# Side-chain swaps in a nanobody against a proteasome assembly chaperone 4 family protein

The target is a proteasome assembly chaperone 4 family protein from Phascolarctobacterium.

Target sequence, possibly a single domain: MKSFVLASGELPYMISAYIILCGDDMIIVISGGEKEHVGAVALGSPRPSLENSKNISSNASLLCLLGHKDDILAREAALRLSRKYNKNVVVTVGIHIDRATGDDLKEVEKNFHVILNMIEDMMVAI

Starting nanobody, numbered sequentially along the chain: QVQLQESGGGLVQPGGSLRLSCAASGTDFSLSSLGWYRQAPGKERELVASINKYGNPVYAESVEGRFTISRDNVKNTLYLQMNSLKPEDTAMYYCRDFRTNSWGQGTQVTVSS

Predicted structure:
């Protein structure tokens, strides 16, 4: 299996991704903040769009362990990537910043979205 | 007439270092995402590292921590600093401009004791 690493931002807001290409499917570990962990897991599954069966949509299954934000981010990544690539995509997210403020969360979300853009850039390159 | 020319390859012992360069003419690298690929005999060409136009890199896990991709848009040049080289890094290395889908002719890297 081929695998890739990438990161965005600076501590304490740095978001890292480890990507494994598993046949036609993708497995992605996204982590950030002060301690590595798993806060949520999402499986994105592509399907024909209900509005137009020629377009691809996706569905997500979630397992949430910690923190409301991790499940939202895991779901977003799994849906976006599975729809775009018509692939099953597993995403784990674990991001922890102690006593995070609203500004801390905005910086984390910015870096998370840069990570998704970088994953898409990687897919063009492979 | 986009032309990409790699240089800096050679023979090096395990643990050694090389710096690859890719100079471009007929295109403006500042507009492009760029990448280094390698192909060993009998294997398919694989992505080693890429860098987007904003400077964000992606690395194959096998080279992460050892190789550094960088760009100099003023000199219209892409670089690959290769440290802690291993025999499995032996390959022909190619530069690619993703926007124009242009490739260089390659530079050979050989890691052998």
């Amino acid at each position: 299996m081929k695998s890739f690493v990438l990161a965005s931002g600076e501590l304490p807001y740095m978001i890292s991704a480890y990507i494994i290409l598993c046949g036609d499917d993708m497995i992605i570990v996204i982590s950030g903040g002060e301690k590595e962990h798993v806060g949520a897991v999402a499986l994105g599954s592509p399907r024909p769009s209900l509005e137009n069966s020629k377009n691809i949509s996706s569905n997500a299954s979630l397992l949430c362990l910690l923190g409301h934000k991790d499940d939202i981010l895991a779901r977003e990544a799994a849906l976006r990537l599975s729809r775009k690539y018509n692939k099953n995509v597993v995403v784990t997210v674990g991001i922890h910043i102690d006593r995070a403020t609203g500004d801390d969360l905005k910086e984390v979300e910015k870096n998370f979205h840069v990570i998704l853009n970088m994953i898409e850039d990687m897919m063009v390159a492979i | 007439q986009v032309q990409l020319q790699e240089s800096g390859g050679g023979l090096v012992q395990p643990g050694g270092s090389l710096r690859l360069s890719c100079a471009a003419s007929g295109t403006d690298f500042s507009l492009s995402s760029l990448g280094w690929y390698r192909q060993a005999p009998g294997k398919e060409r694989e992505l080693v590292a890429s860098i987007n136009k904003y400077g964000n890199p992606v690395y194959a896990e096998s080279v992460e921590g050892r190789f550094t991709i960088s760009r100099d848009n003023v000199k219209n040049t892409l670089y690959l600093q290769m440290n802690s080289l291993k025999p499995e890094d032996t390959a022909m290395y190619y530069c690619r401009d993703f926007r124009t889908n242009s490739w260089g002719q390659g530079t050979q890297v050989t890691v052998s004791s």

All structures and outcomes here are computational predictions, not laboratory measurements.

## Round 1: P57T

The binder's Pro57, in CDR2, only grazes target Leu6 and Met118. With P57T, the binder likely ranks far below the parent sequence, the best design so far. No reliable binding pose emerges. Proline's faint contacts do not explain this, though a polar hydroxyl may sit poorly beside two hydrophobic residues.

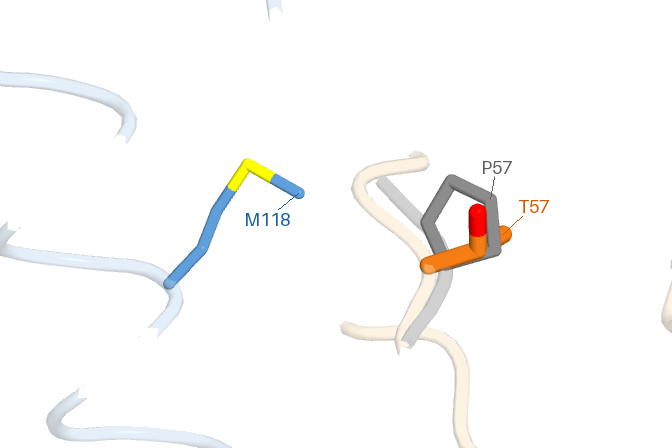
P57T overlaid on the parent's pose near Met118, with the old side chain gray, the new one orange and target residues blue. Only one of the repeated predictions is pictured each time, with dashes for its possible hydrogen bonds; some don't hold up in repeat predictions, and the text doesn't count them.

## Round 2: V58A

The binder's Val58, also in CDR2, rests against target Phe4, Leu6 and Met122. The V58A variant is predicted to bind less tightly than the parent sequence. Its placement is uncertain. Alanine lacks valine's two methyl branches and probably leaves this hydrophobic patch underfilled.

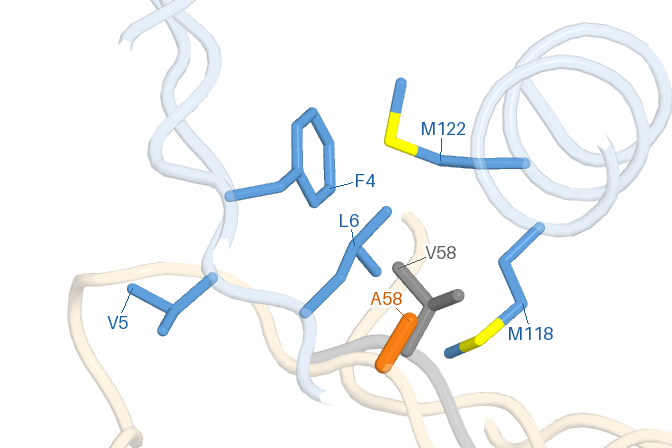
V58A with target Phe4, Val5, Leu6, Met118 and Met122.

## Round 3: V58G

V58G removes the whole side chain that meets target Phe4, Leu6 and Met122. The binder's modelled grip loosens greatly, and no dependable pose is found. A larger loss than with alanine fits a need for nonpolar bulk here, although glycine's flexibility may also contribute.

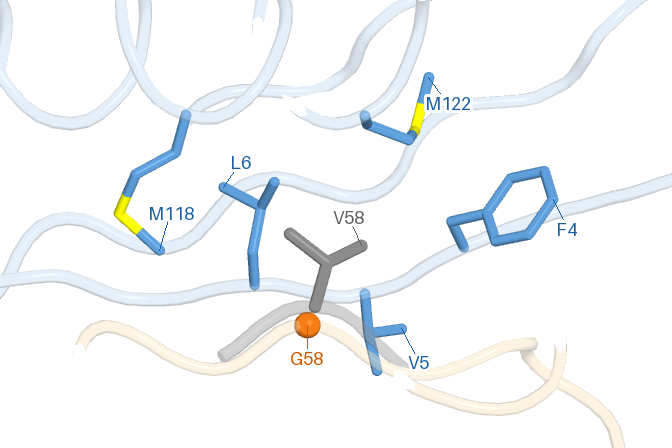
V58G overlaid on the parent's pose, with target Phe4, Val5, Leu6, Met118 and Met122.

## Round 4: N56Q and Y59F

In the binder's CDR2, Asn56 lies against target Met118, and Tyr59 makes a backbone-to-backbone hydrogen bond with target Val5. With both swaps, predicted binding goes up, and this variant becomes the parent sequence.

Gln56 and Phe59 keep the same contacts. Glutamine's extra methylene may fit better against methionine, while dropping the tyrosine hydroxyl leaves the backbone bond available. Neither swap can be credited alone.

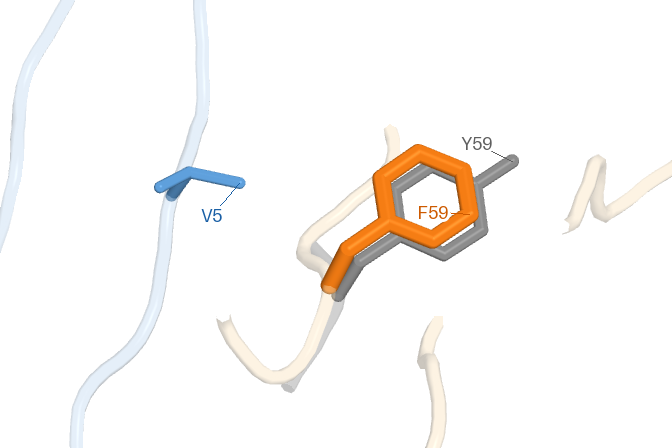
Y59F with target Val5.

## Round 5: V58T and F59L

The binder's Val58 covers target Phe4, Leu6 and Met122, while Phe59 bonds through its backbone to target Val5. With V58T and F59L, the binder likely ranks far below the parent sequence. The complex has no well-defined pose. Threonine would bring a hydroxyl into a hydrophobic patch, and leucine removes an aromatic ring; either could be responsible.

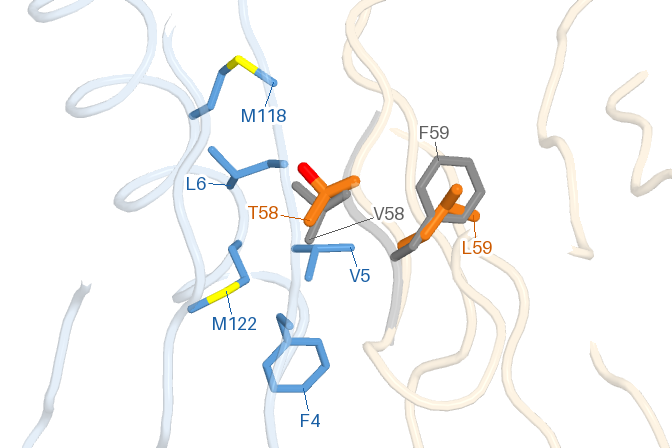
V58T and F59L overlaid on the parent's pose, with target Phe4, Val5, Leu6, Met118 and Met122.

## Round 6: Q56G and F59Y

These swaps replace the binder's Gln56, which contacts target Met118, and Phe59, the backbone partner of target Val5. The variant is predicted to bind much less tightly than the parent sequence.

Tyr59 keeps the backbone bond, but Gly56 hardly reaches Met118. Lost packing at position 56 is a plausible cause, although the returning tyrosine may share the cost.

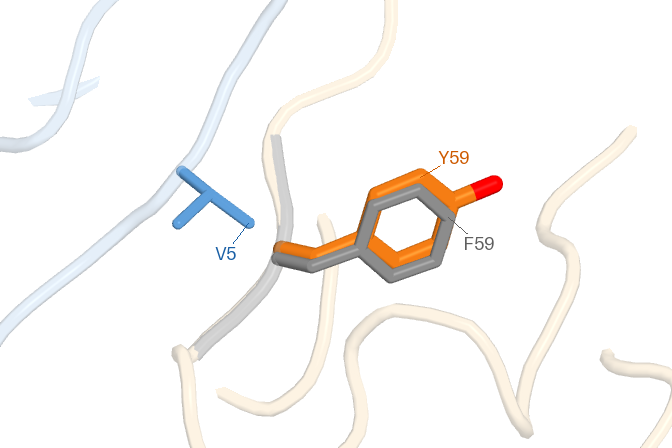
F59Y with target Val5.

## Round 7: S50A and F59G

The binder's Ser50, in CDR2, brushes target Ala125, and Phe59 pairs with the backbone of target Val5. The two swaps sharply loosen the modelled grip, leaving no trustworthy pose. Glycine can still form backbone hydrogen bonds, but may make this segment too mobile to hold them. The effect of S50A cannot be separated.

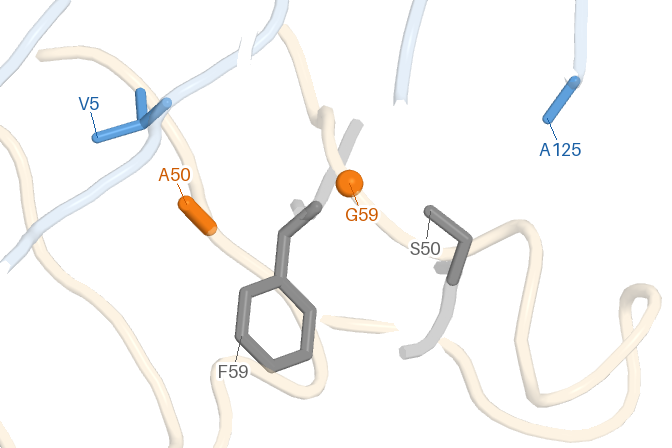
F59G and S50A with target Val5 and Ala125.

## Round 8: N52L

In the parent sequence, the binder's CDR2 residue Asn52 hydrogen bonds to Asp121 on a target helix. With N52L, predicted binding falls steeply. The binder cannot be placed with confidence. Leucine is close to asparagine in size but offers the carboxylate no hydrogen bond donor, which may account for part of the loss.

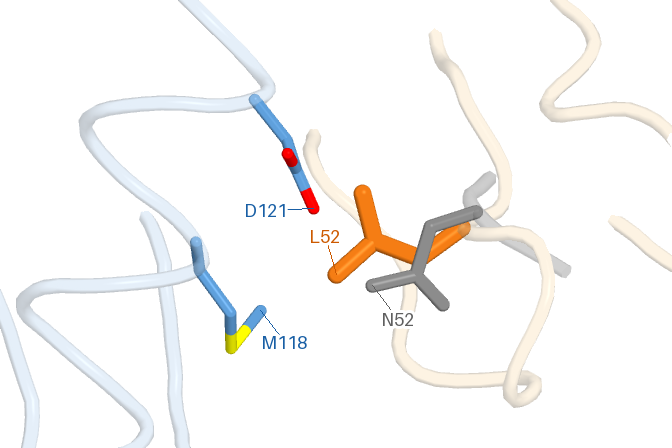
N52L with target Met118 and Asp121.

## Round 9: N52T

N52T puts a hydroxyl in place of the binder amide that bonds to target Asp121. This variant likely ranks far below the parent sequence, and its pose is unresolved. Polarity alone appears insufficient. Taken with leucine, the result suggests that asparagine's particular shape and hydrogen bonding suit this site or support the loop.

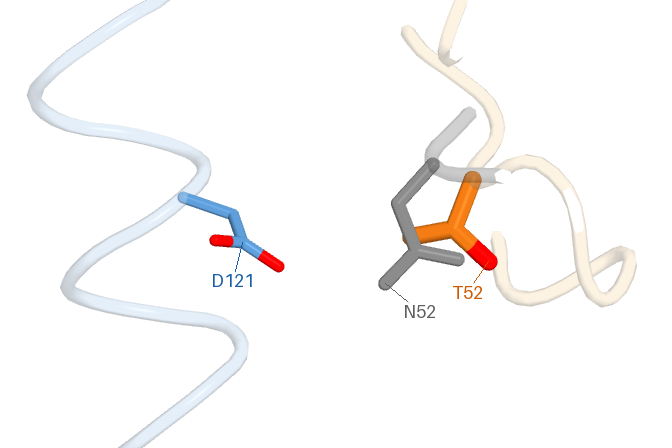
N52T with target Asp121.

## Round 10: Q56K

The binder's Gln56 leans on target Met118. The Q56K variant is expected to bind far less tightly than the parent sequence. No convincing pose is obtained. Lysine has the length to reach the methionine, but its positive charge may be poorly accommodated on this largely nonpolar surface.

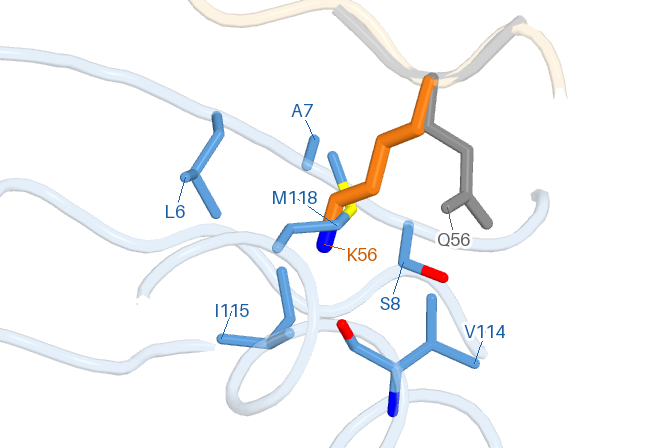
Q56K overlaid on the parent's pose, with target Leu6, Ala7, Ser8, Val114, Ile115 and Met118.

## Round 11: Q56A

Q56A shortens the binder side chain lying on target Met118 to a methyl group. The modelled grip weakens greatly, with no settled pose. Alanine probably covers too little of the methionine, and it also lacks the amide. Since lysine fares as badly, neither length nor neutrality alone seems enough.

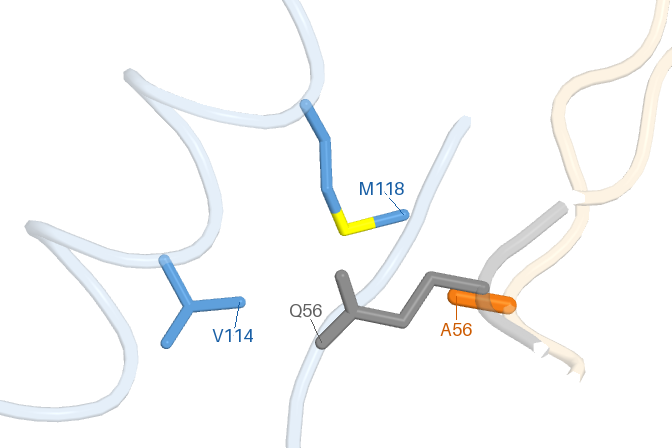
Q56A with target Val114 and Met118.

## Round 12: V58I

V58I adds one carbon to the binder's Val58, which sits on target Phe4, Leu6 and Met122. Predicted binding rises, and the swap is carried into the parent sequence.

Ile58 keeps all three contacts and also reaches target Met118. It likely fills the space between the target's strand and helix more completely, consistent with the losses for alanine and glycine. The hydrogen bond from binder Asn52 to target Asp121 disappears, so that bond alone may not explain asparagine's value.

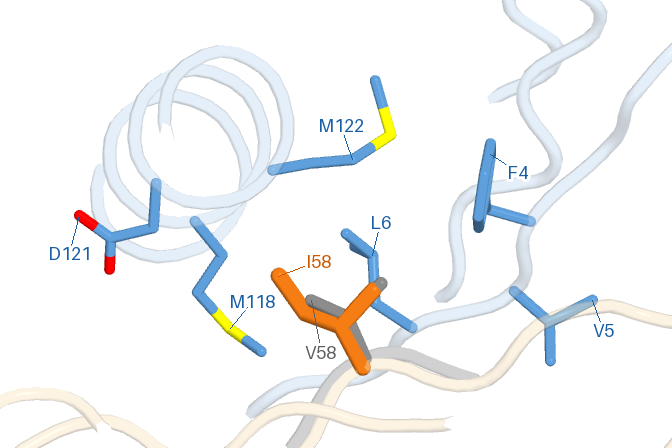
V58I with target Phe4, Val5, Leu6, Met118, Asp121 and Met122.

## Round 13: I58L and F98Y

The binder's Ile58 touches target Phe4, Leu6, Met118 and Met122, and its CDR3 residue Phe98 rests on target Ala125. With I58L and F98Y, the binder likely ranks far below the parent sequence.

Leu58 loses Met118 but keeps the other contacts, and Tyr98 stays on Ala125. Leucine's different branching may fit less well, or the added hydroxyl may be unfavorable; the paired swap cannot distinguish these.

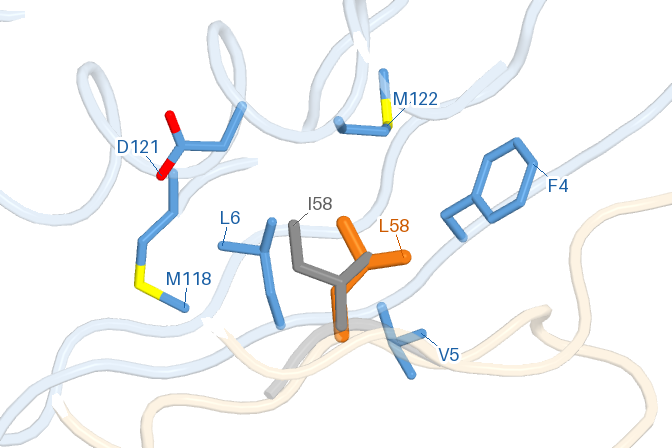
I58L with target Phe4, Val5, Leu6, Met118, Asp121 and Met122.

## Round 14: F98I

The ring of the binder's Phe98 meets target Ala125, at the end of a helix. The F98I variant is predicted to bind more tightly than the parent sequence and replaces it.

Ile98 still contacts Ala125. Elsewhere in the binder, Asn52 regains its hydrogen bond to target Asp121, Arg96 forms one to the Ala125 backbone, and Glu61 gains contact with target Val5. A smaller, aliphatic side chain may let the binder seat more closely than an aromatic ring allows.

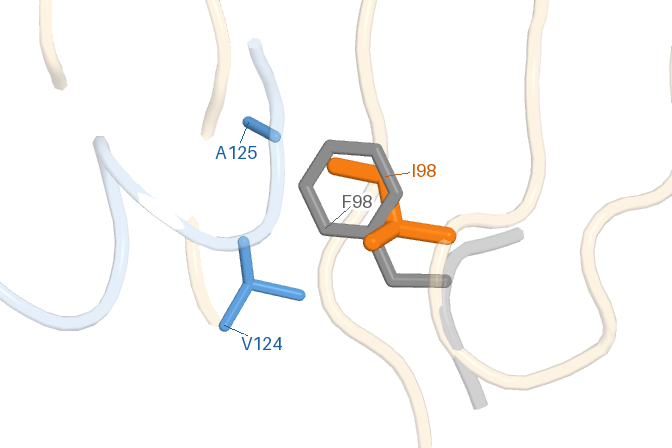
F98I with target Val124 and Ala125.

## Round 15: L34F

L34F enlarges a binder CDR1 residue that makes no consistent contact with the target. The modelled grip stays about the same, and the parent sequence is retained. Phe34 has no lasting target contact either, which probably explains the unchanged result.

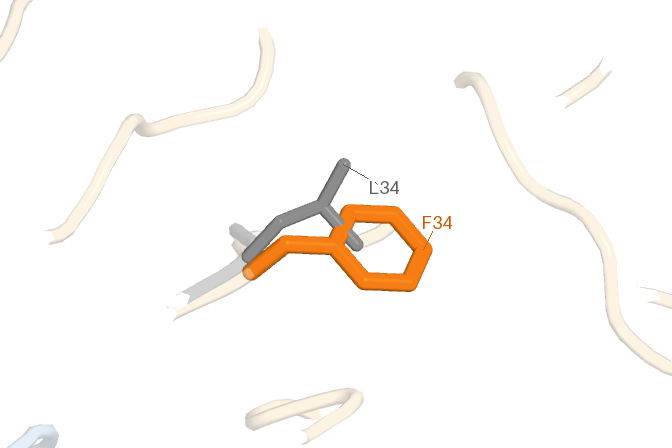
L34F, with no target residue close enough to be drawn.

## Round 16: Q56F and F59M

The binder's Gln56 contacts target Met118, and Phe59 holds the backbone bond to target Val5. With both swaps, predicted binding goes down relative to the parent sequence.

Phe56 touches target Val114 as well as Met118, and Met59 preserves the backbone bond, so the contacts do not explain the decline. Losing either the amide at position 56 or the ring at position 59 could outweigh the extra packing.

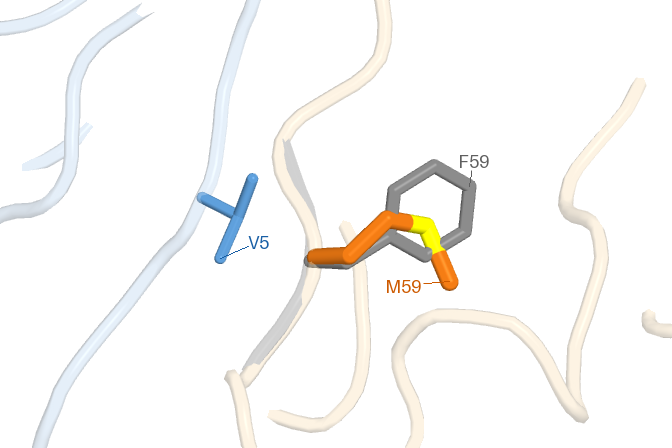
F59M with target Val5.

## Round 17: P57V

The binder's Pro57 makes only glancing contact with target Leu6 and Met118. With P57V, the binder likely ranks alongside the parent sequence, which stays in place.

Val57 lightly touches target Val5, Leu6 and Met118. The proline ring thus appears dispensable here. Valine and threonine have similar shapes, so the loss in round 1 may reflect the hydroxyl, though the two swaps were made in different parents.

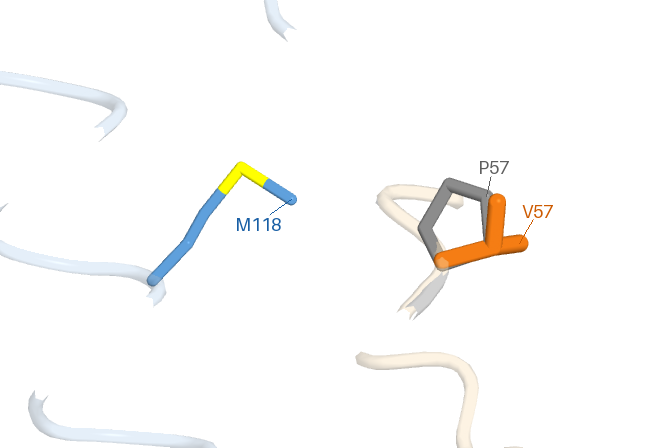
P57V with target Met118.

## Round 18: S50P and Q56R

The binder's Ser50 skims target Ala125, while Gln56 lies against target Met118. The variant with both swaps is predicted to bind far less tightly than the parent sequence. It adopts no reliable pose. Proline may distort the backbone at the start of CDR2, and arginine brings the same charge as lysine in round 10. Their shares of the loss are unknown.

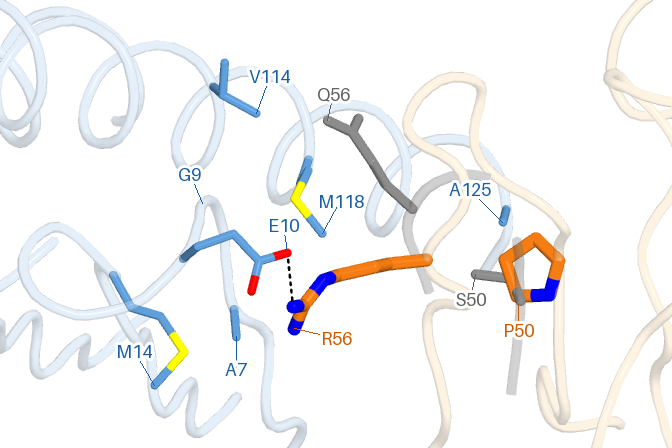
Q56R and S50P with target Ala7, Gly9, Glu10, Met14, Val114, Met118 and Ala125.

## Final design and what the target favors

The best design comes from round 14 and carries N56Q, V58I, Y59F and F98I. It is predicted to bind far better than the starting nanobody, with a confidently modelled interface.

Final sequence: QVQLQESGGGLVQPGGSLRLSCAASGTDFSLSSLGWYRQAPGKERELVASINKYGQPIFAESVEGRFTISRDNVKNTLYLQMNSLKPEDTAMYYCRDIRTNSWGQGTQVTVSS

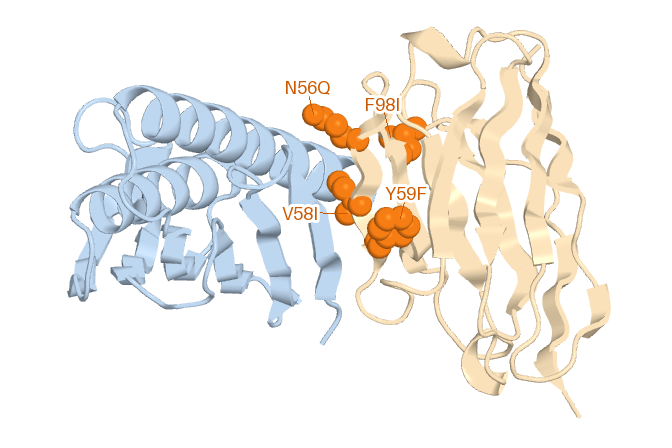
The final complex, with the target pale blue, the binder pale orange and side chains that differ from the start as orange spheres.

The predictions favor a binder that covers the hydrophobic patch formed by target Phe4 and Leu6 on a strand and Met118 and Met122 on a helix. Isoleucine at binder position 58 does this best among the residues tried. Beside it, the models prefer neutral amides, with Gln56 on target Met118 and Asn52 hydrogen bonded to target Asp121.

Along the target strand, binder Phe59 and Glu61 make backbone hydrogen bonds to Val5 and Ser3, respectively. Binder Ala60 contacts target Phe4, Glu61 meets Val5 and Tyr18, and Glu64 also rests on Val5. Phenylalanine is the favored choice at position 59, although it was never varied alone.

At the end of the target helix, the predictions favor isoleucine over an aromatic ring at binder position 98, against Ala125. Binder Tyr37 and Arg96 hydrogen bond to that alanine's backbone, while Leu47 spans target Phe4, Ala125 and Ile126.

The predictions argue against shrinking binder positions 56 or 58, placing a positive charge at 56, or replacing Asn52 with leucine or threonine. Position 57 accepts nonpolar proline or valine but appears to disfavor threonine, and position 34 tolerates phenylalanine without gain. Evidence against threonine or leucine at 58, and against changing Ser50, is weaker because it comes only from paired swaps.